# Design review: a minibinder for hexulose-6-phosphate isomerase

The target was a Spirochaetota protein annotated as hexulose-6-phosphate isomerase, possibly a single domain of it. The site was a largely helical surface that also took in strand and loop residues. All structures and outcomes described here were computed, not measured.

Target sequence: MSKLEKKIQKLLSQPNDIAYDELRYVLLGLGCVERNGGRGSHVVFVHSVTGERITVPVQKPVKRCYIVQVIKMFGLKEKYDEIAGRLS

Starting binder: NDRAFQLFFLLEFIKKKKVSRSKKRRWLRYAKRLFRDFVRYVKRNGLKEYEKKIKSIKEFIEELEKKLQ

The two are predicted to dock like this:
């Protein structure tokens, strides 16, 4: 199981919080690029192919509501099971 | 590394996103470029552990190409 897959499983357990660098790792691994939010209080992640975007506050650790938002935006719960089936 | 998962995730996203067929074709073209680069990397580095995943990704791309004809 890859490092990215392990971290996605961690997100899917919906912890109370996660280190910013762990969430960043997942978002970059999904194909996002990191952009400044313009005021320094937030970071914007934009998917380089689809243009899907999420804004995450610069806080350490990152709260569960943003974890849930990432899961929903990328459909990770549904897609992870299907992807795991194709990889087997 | 993580490239195989990234490709599967992108292909699933293309399959399920409610957008125009032409936009899906454009995204698929990009995914195919990423796939070609991944295959090249795997072959250069002798990473035989990825051969099964490469076959699965190729089949998924072909599935989507047929649907987006």
């Amino acid at each position: 199981m890859s490092k990215l897959e392990k971290k996605i499983q961690k997100l899917l357990s919906q912890p109370n919080d996660i280190a910013y660098d762990e969430l960043r790792y997942v978002l970059l691994g999904l194909g996002c690029v990191e952009r400044n939010g313009g005021r320094g209080s937030h970071v914007v992640f934009v998917h380089s192919v689809t243009g899907e975007r999420i804004t995450v506050p610069v806080q350490k650790p990152v709260k569960r509501c943003y974890i849930v938002q990432v899961i929903k935006m990328f459909g990770l719960k549904e897609k992870y099971d299907e992807i795991a089936g194709r990889l087997s | 590394n993580d490239r195989a998962f990234q490709l599967f995730f992108l292909l699933e996203f293309i399959k399920k996103k409610k957008v125009s067929r032409s936009k899906k074709r454009r995204w698929l073209r990009y995914a195919k470029r990423l796939f070609r680069d991944f295959v090249r990397y795997v072959k250069r580095n002798g990473l035989k552990e990825y051969e099964k995943k490469i076959k699965s990704i190729k089949e998924f791309i072909e599935e989507l190409e047929k649907k987006l004809q």

The binder had 69 residues in three helices, and at the start the model could not place it confidently on the target. Each variant was made from the best design so far, and every swap was in the binder.

## Positions along the binder's three helices

In comparison to the starting design, the binder carrying arginine in place of Lys16 (helix 1) and phenylalanine in place of Tyr30 (helix 2) showed essentially no change in predicted affinity. Both swaps were conservative, one keeping a positive charge and the other an aromatic ring. The binding mode remained uncertain, and neither was kept.

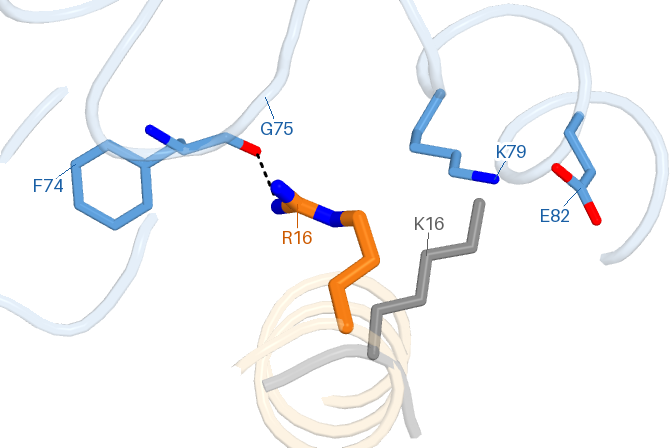
Arginine in place of Lys16 near the target's Phe74, Lys79 and Glu82, with the old side chain gray, the new one orange and target residues blue. Only one of the repeated predictions is pictured each time, with dashes for its possible hydrogen bonds; a bond that most other predictions lack is treated as absent in the text.

A variant with methionine in place of the terminal Asn1 and leucine in place of Phe60 (helix 3) was set against the starting design, and its modelled binding was practically indistinguishable. With no reliable placement, there were no contacts to interpret, and the starting design stayed.

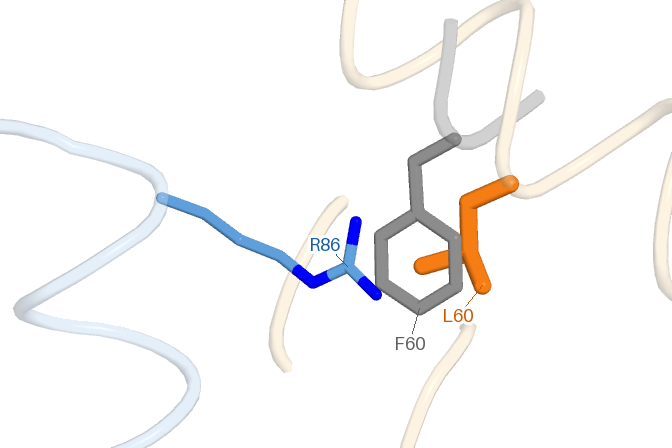
Leucine in place of Phe60, shown with the target's Arg86.

As far as predicted binding went, leucine in place of Phe9 and tyrosine in place of Phe13 (helix 1), with asparagine in place of Lys53 (helix 3), were neutral and were dropped. A tie between two designs that could not be placed said little about what these positions needed.

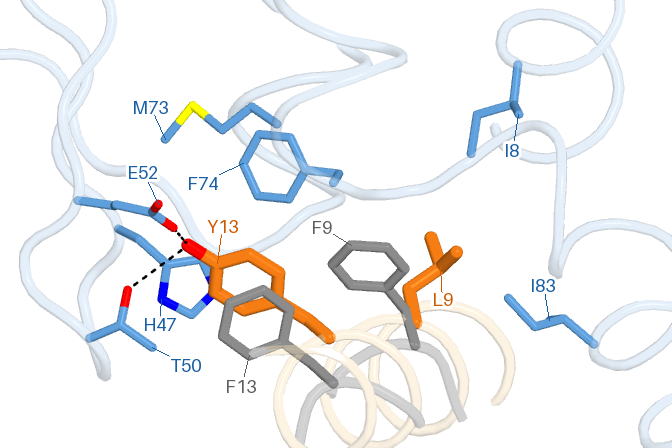
Leucine in place of Phe9 and tyrosine in place of Phe13, with target residues including Ile8, His47, Glu52, Phe74 and Ile83.

With methionine in place of Gln6 (helix 1) and histidine in place of Lys53, predicted binding was better than that of the starting design. The binder now had a defined position. Met6 lay against the target's Gly29 and Leu30, while His53 rested on the target's Leu87 and hydrogen-bonded to its backbone. Histidine can offer both a flat packing surface and a polar nitrogen, though either swap might have driven the gain. This became the best design so far.

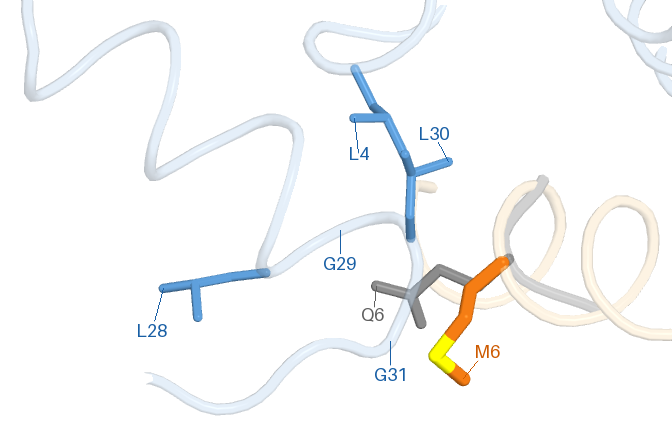
Methionine in place of Gln6, with the target's Leu4, Leu28, Gly29, Leu30 and Gly31.

## Helix 1 and its flanking contacts

Compared with that design, the binder carrying isoleucine in place of Asp2, glutamate in place of Phe8 and methionine in place of Leu34 (helix 2) showed a large loss of predicted affinity. It could no longer be placed confidently and was discarded. Asp2 had hydrogen-bonded to the target's Tyr25 and Leu4 backbone, which an isoleucine side chain cannot do. Phe8 had covered the target's Ile83, Arg86 and Leu87, a mostly nonpolar patch where a carboxylate would probably be costly. Leu34 had only grazed the target's Val49.

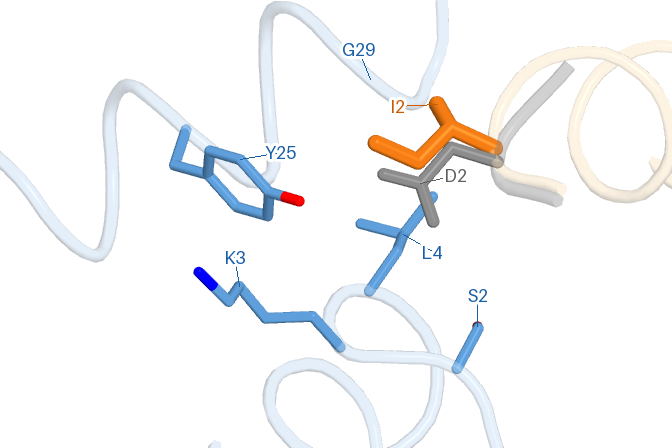
Isoleucine in place of Asp2, with the target's Ser2, Lys3, Leu4, Tyr25 and Gly29.

The variant with tyrosine in place of Phe13 and methionine in place of His53 was predicted to be inferior to the best design so far. It too lacked a dependable binding mode and was dropped. Phe13 had sat against the target's Thr50, Glu52 and Lys79, where tyrosine would add bulk. Methionine could not repeat the hydrogen bond from His53 to the target's Leu87 backbone. Either change could have been responsible.

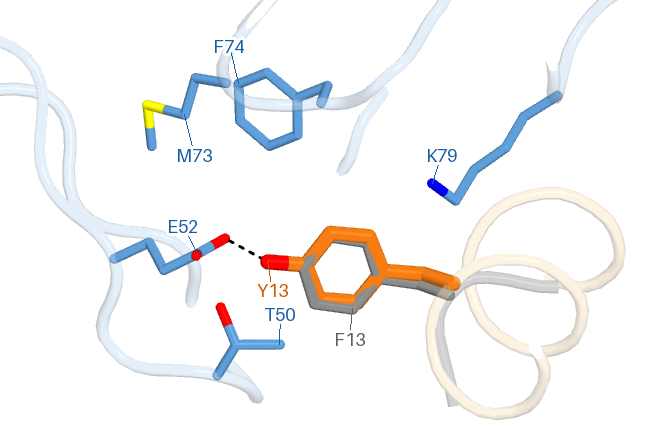
Tyrosine in place of Phe13, with the target's Thr50, Glu52, Met73, Phe74 and Lys79.

For predicted binding, leucine in place of Glu12 together with glutamine in place of Phe13 was beneficial. Glu12 had formed a salt bridge with the target's Arg86 but also sat near the like-charged Glu82. Leu12 gave up both interactions, kept the packing on the target's Lys79 and Glu82, and reached Ile83. Gln13 still touched the target's Thr50 and now hydrogen-bonded to Glu52 and Lys79. The pair seemed to match each side chain to its surroundings, nonpolar at 12 and polar at 13, and both were carried forward.

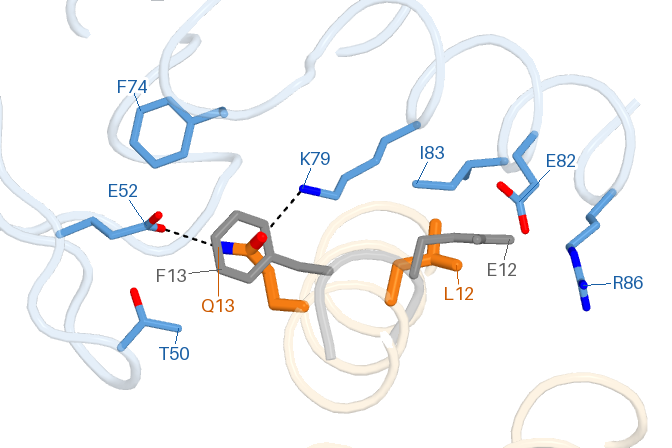
Glutamine in place of Phe13 and leucine in place of Glu12, with target residues including Glu52, Lys79, Glu82, Ile83 and Arg86.

After tyrosine in place of Asp2, arginine in place of Lys16 and asparagine in place of Trp27 (helix 2), modelled binding was far worse than that of the best design so far. Placement became uncertain, and none was kept. Asp2 had hydrogen-bonded to the target's Ser2, Tyr25 and Leu4 backbone. Trp27 had covered the target's Val49 and Thr50 and bonded to the Val49 backbone. Arginine could in principle preserve Lys16's salt bridge with the target's Glu82, so the other swaps were likelier causes.

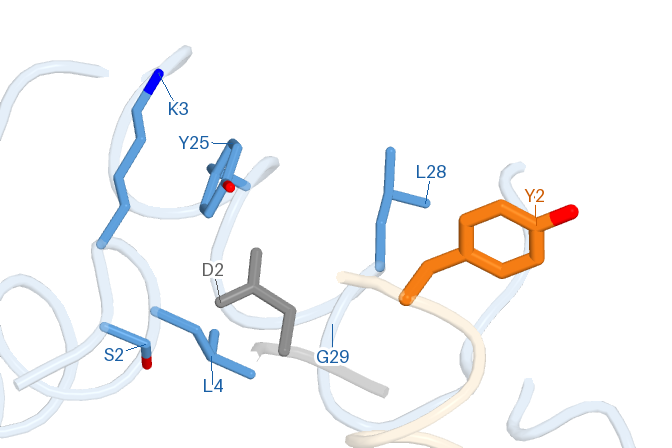
Tyrosine in place of Asp2, with the variant laid onto the earlier design's pose near the target's Ser2, Leu4 and Tyr25.

## The nonpolar face of the target's helices

Relative to the best design so far, the binder carrying lysine in place of Phe5, leucine in place of Phe9 and phenylalanine in place of Trp27 showed a steep drop in predicted affinity. It had no trustworthy placement and was rejected. Phe5 had nestled among the target's Leu4, Glu5, Ile8, Tyr80, Ile83 and Leu87, and Phe9 against Leu30, Phe74, Lys79 and Ile83. Putting a charge into the first pocket and shrinking the side chain in the second plausibly undermined the core. Phenylalanine at 27 also lacked tryptophan's hydrogen-bond donor.

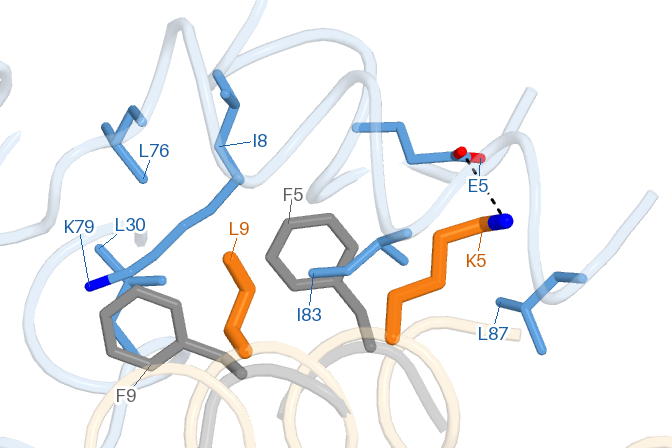
Lysine in place of Phe5 and leucine in place of Phe9, with target residues including Ile8, Leu30, Ile83 and Leu87.

The variant with glutamate in place of Asn1, phenylalanine in place of Leu10 and tyrosine in place of Leu12 was computed to bind far less well than the best design so far. The model could not settle on a position for it, and it was set aside. Asn1 had merely brushed the target's Ser2, and Leu10 had leaned on Val49. Leu12 had fitted against the target's Lys79, Glu82 and Ile83, where tyrosine may have been too large.

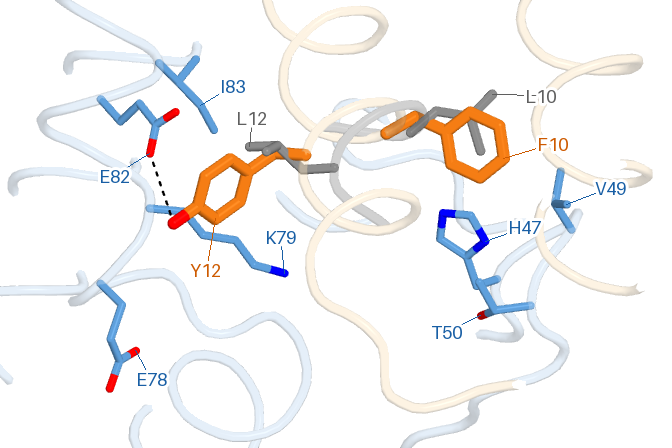
Tyrosine in place of Leu12 and phenylalanine in place of Leu10, with target residues including Val49, Lys79, Glu82 and Ile83.

In terms of predicted binding, tyrosine in place of Phe9, glutamate in place of Leu10 and arginine in place of His53 were strongly detrimental. Tyr9 kept the ring's contacts and added a hydrogen bond to the target's Phe74 backbone, and Arg53 still lay on Leu87. Glu10, however, left the target's Val49 and only skimmed Leu30, Gly31 and His47. The binder's Gln13 traded its bonds to the target's Glu52 and Lys79 for one to His47, and Trp27 lost its backbone bond. New polar contacts apparently did not repay these losses, and the swaps were dropped.

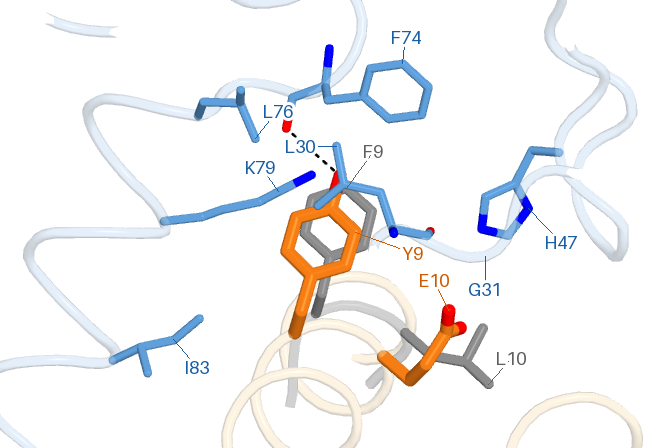
Tyrosine in place of Phe9 and glutamate in place of Leu10, with target residues including Leu30, His47, Phe74 and Ile83.

## Around the target's Lys79, Glu82 and Leu87

With arginine in place of Lys15 and aspartate in place of Lys16, at the end of helix 1, predicted binding was better than that of the best design so far. Lys15 had made no lasting contact, while Lys16 had paired with the target's Glu82. Now Arg15 took over Glu82, and Asp16 formed a salt bridge with the target's Lys79. Answering both charges probably outweighed Arg15's closeness to the target's Arg86 and the loss of the binder Gln13's bond to Lys79. Both swaps were kept.

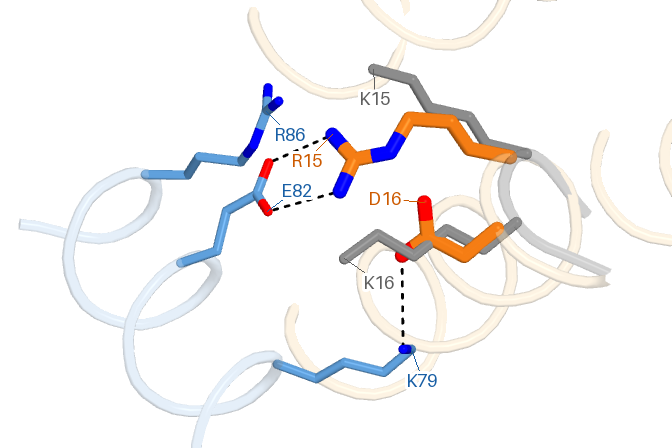
Aspartate in place of Lys16 and arginine in place of Lys15, with the target's Lys79, Glu82 and Arg86.

Against this design, the binder carrying asparagine in place of Phe5, tyrosine in place of Lys52 and leucine in place of His53 showed a large loss of predicted affinity and was rejected. Small, polar Asn5 only skirted the pocket that phenylalanine had filled. Leu53 stayed on the target's Leu87 without a hydrogen bond. Tyr52 gained a bond to that backbone, where Lys52 had been a marginal contact. The emptied pocket looked the likeliest cause, though it was not isolated.

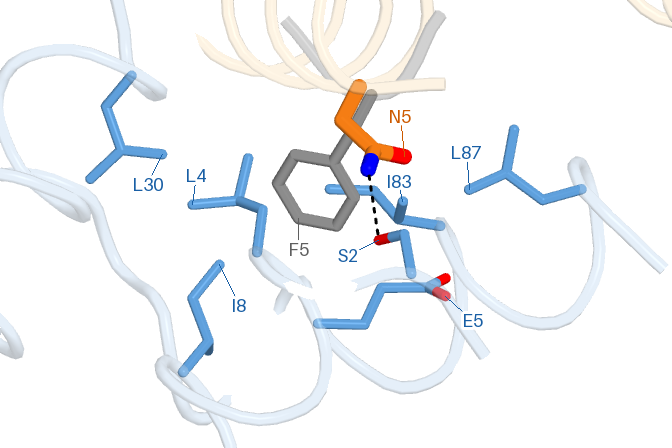
Asparagine in place of Phe5, with target residues including Leu4, Glu5, Ile8, Ile83 and Leu87.

## The target's Val49 loop and the rim of the site

The variant with phenylalanine in place of both Leu10 and Trp27 was nearly indistinguishable from the best design so far in predicted binding and was not adopted. Both rings rested on the target's Val49, although Phe27 lost tryptophan's backbone hydrogen bond and its contact with Thr50. Nonpolar cover seemed sufficient here. This suggested that the earlier losses involving either swap owed more to the accompanying changes.

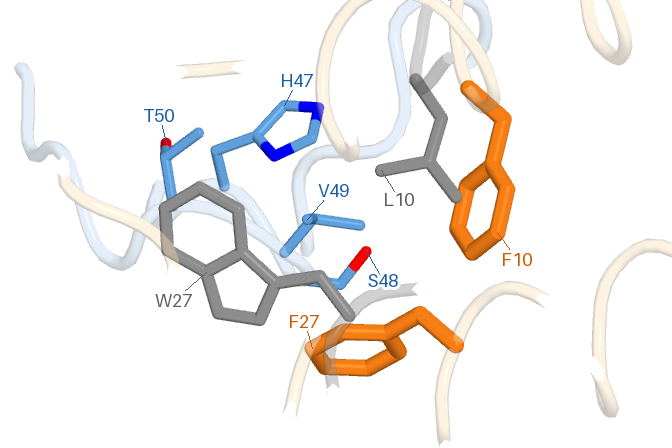
Phenylalanine in place of Trp27 and of Leu10, with the target's His47, Ser48, Val49 and Thr50.

As far as modelled binding went, leucine in place of Phe8, threonine in place of Tyr30 and arginine in place of Glu63 (helix 3) were beneficial, and all were carried forward. Leu8 retained the packing on the target's Ile83, Arg86 and Leu87, and Thr30 that on Val49. Position 63 had no stable contact either way. Elsewhere, the binder's Ala4 reached the target's Leu87, and Phe9 and Gln13 reached His47, while Asp2 shed hydrogen bonds. The smaller side chains may have let the binder settle differently.

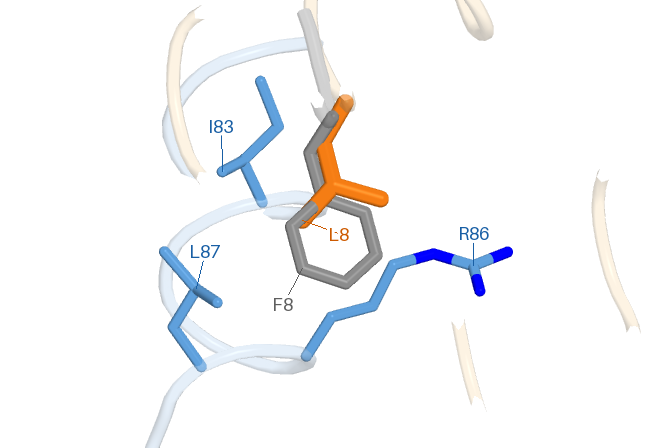
Leucine in place of Phe8, with the target's Ile83, Arg86 and Leu87.

After methionine in place of Arg3, glutamine in place of Met6 and valine in place of Phe60, predicted binding surpassed that of the best design so far, and all were kept. Position 3 stayed clear of the target, and Val60 touched the target's Arg86 as phenylalanine had. Met6 had been resting on the target's Gly31, whereas Gln6 also met Leu30 and hydrogen-bonded to the Gly29 backbone. The binder's Gln13 regained its bonds to the target's Glu52 and Lys79. Since Gln6 was the starting residue, its return hinted that His53 had mattered more in the earlier gain.

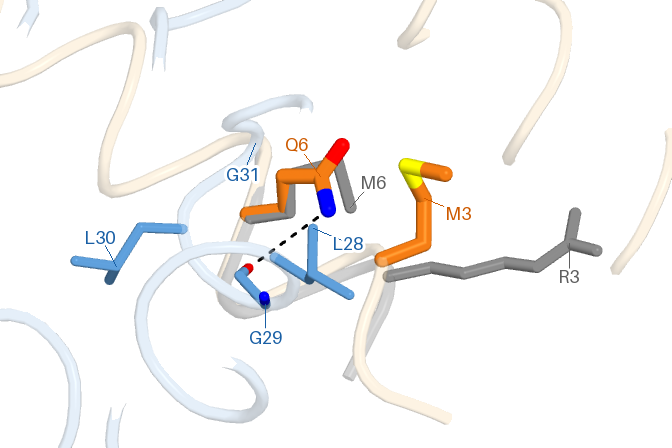
Glutamine in place of Met6 and methionine in place of Arg3, with the target's Leu28, Gly29, Leu30 and Gly31.

In comparison to that design, the binder carrying tyrosine in place of Arg15 and serine in place of Trp27 showed a loss of predicted affinity and was dropped. Tyr15 made no lasting contact, so Arg15's salt bridge with the target's Glu82 was gone. Ser27 still touched the target's Val49 but lost Thr50 and the backbone bond. Phenylalanine had been tolerated without those same contacts, which pointed to the missing charge or serine's small size.

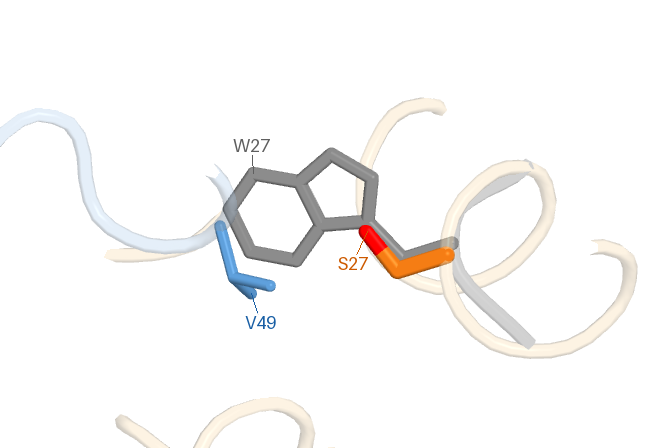
Serine in place of Trp27 beside the target's Val49, with the old binder laid onto the new pose.

## The middle of helix 1

The variant with lysine in place of Phe9 and serine in place of Thr30 was predicted to be far inferior to the best design so far. It could not be placed with confidence and was discarded. Phe9 had been enclosed by the target's Leu30, His47, Phe74, Lys79 and Ile83. Burying a positive charge there, beside another lysine, probably cost more than trimming a methyl group from the binder's contact with Val49.

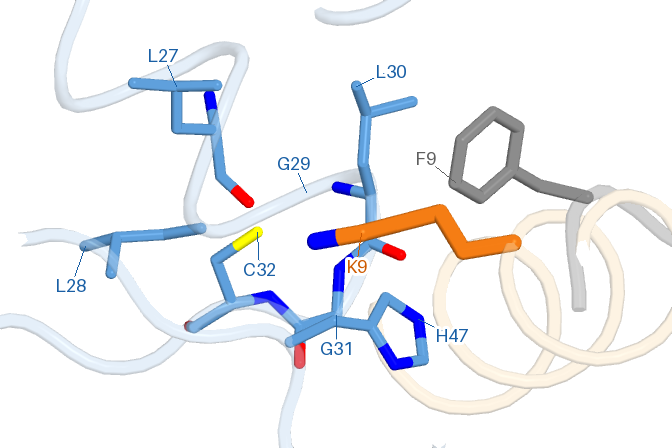
Lysine in place of Phe9, with the variant laid onto the earlier design's pose near target residues including Leu30, Gly31 and His47.

For predicted binding, valine in place of Leu12, lysine in place of Arg15 and glutamate in place of His53 were strongly detrimental, and none was kept. Lys15 preserved the salt bridge with the target's Glu82. The shorter Val12 no longer reached the target's Ile83, and Glu53 lay on Leu87 without the backbone bond, for which a carboxylate has no donor. The binder's Gln13 also lost its bonds to the target's Glu52 and Lys79. Positions 12 and 53 seemed the likelier causes.

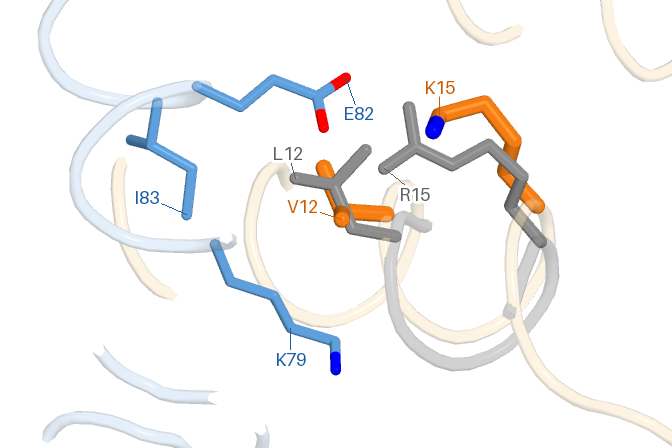
Valine in place of Leu12 and lysine in place of Arg15, with the target's Lys79, Glu82 and Ile83.

## The interface as a whole

The best design overall was the one that gained Met3, Gln6 and Val60. It was predicted to bind far better than the start, with a confidently modelled interface.

Final binder: NDMAFQLLFLLLQIRDKKVSRSKKRRWLRTAKRLFRDFVRYVKRNGLKEYEKHIKSIKEVIERLEKKLQ

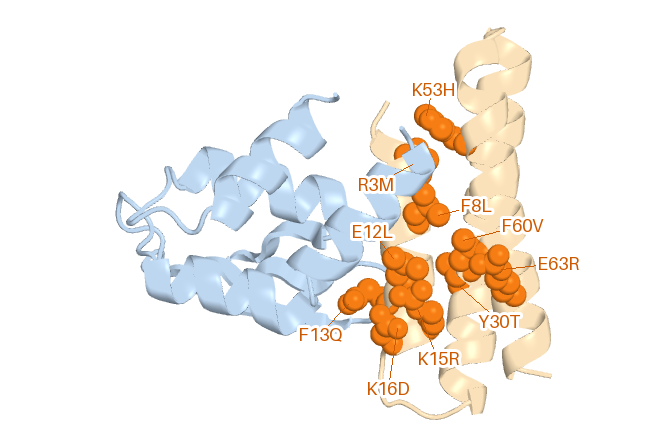
The whole final complex, with the target pale blue, the binder pale orange and side chains that differ from the start as orange spheres.

Because swaps always came in groups, the preferences at single positions remained inferences. The predictions favored a nonpolar face on binder helix 1, with Phe5 and Phe9 filling the surface formed by the target's Leu4, Ile8, Leu30, Phe74, Tyr80, Ile83 and Leu87. Leucine suited binder positions 8 and 12, both reaching the target's Ile83. Binder positions 10 and 27 accepted different large nonpolar side chains over the target's Val49.

Around that core, the predictions favored matched polar partners: the binder's Gln6 for the target's Gly29 backbone, Gln13 for Glu52 and Lys79, Arg15 for Glu82, and Asp16 for Lys79. On helix 3 they favored His53, which both packed on the target's Leu87 and bonded to its backbone.

The changes to avoid, by these predictions, were charged or small polar residues at binder positions 5, 8, 9, 10 and 27, and tyrosine or valine at 12. Every variant that replaced Asp2 or His53 once the binder had a defined position was also predicted to bind worse.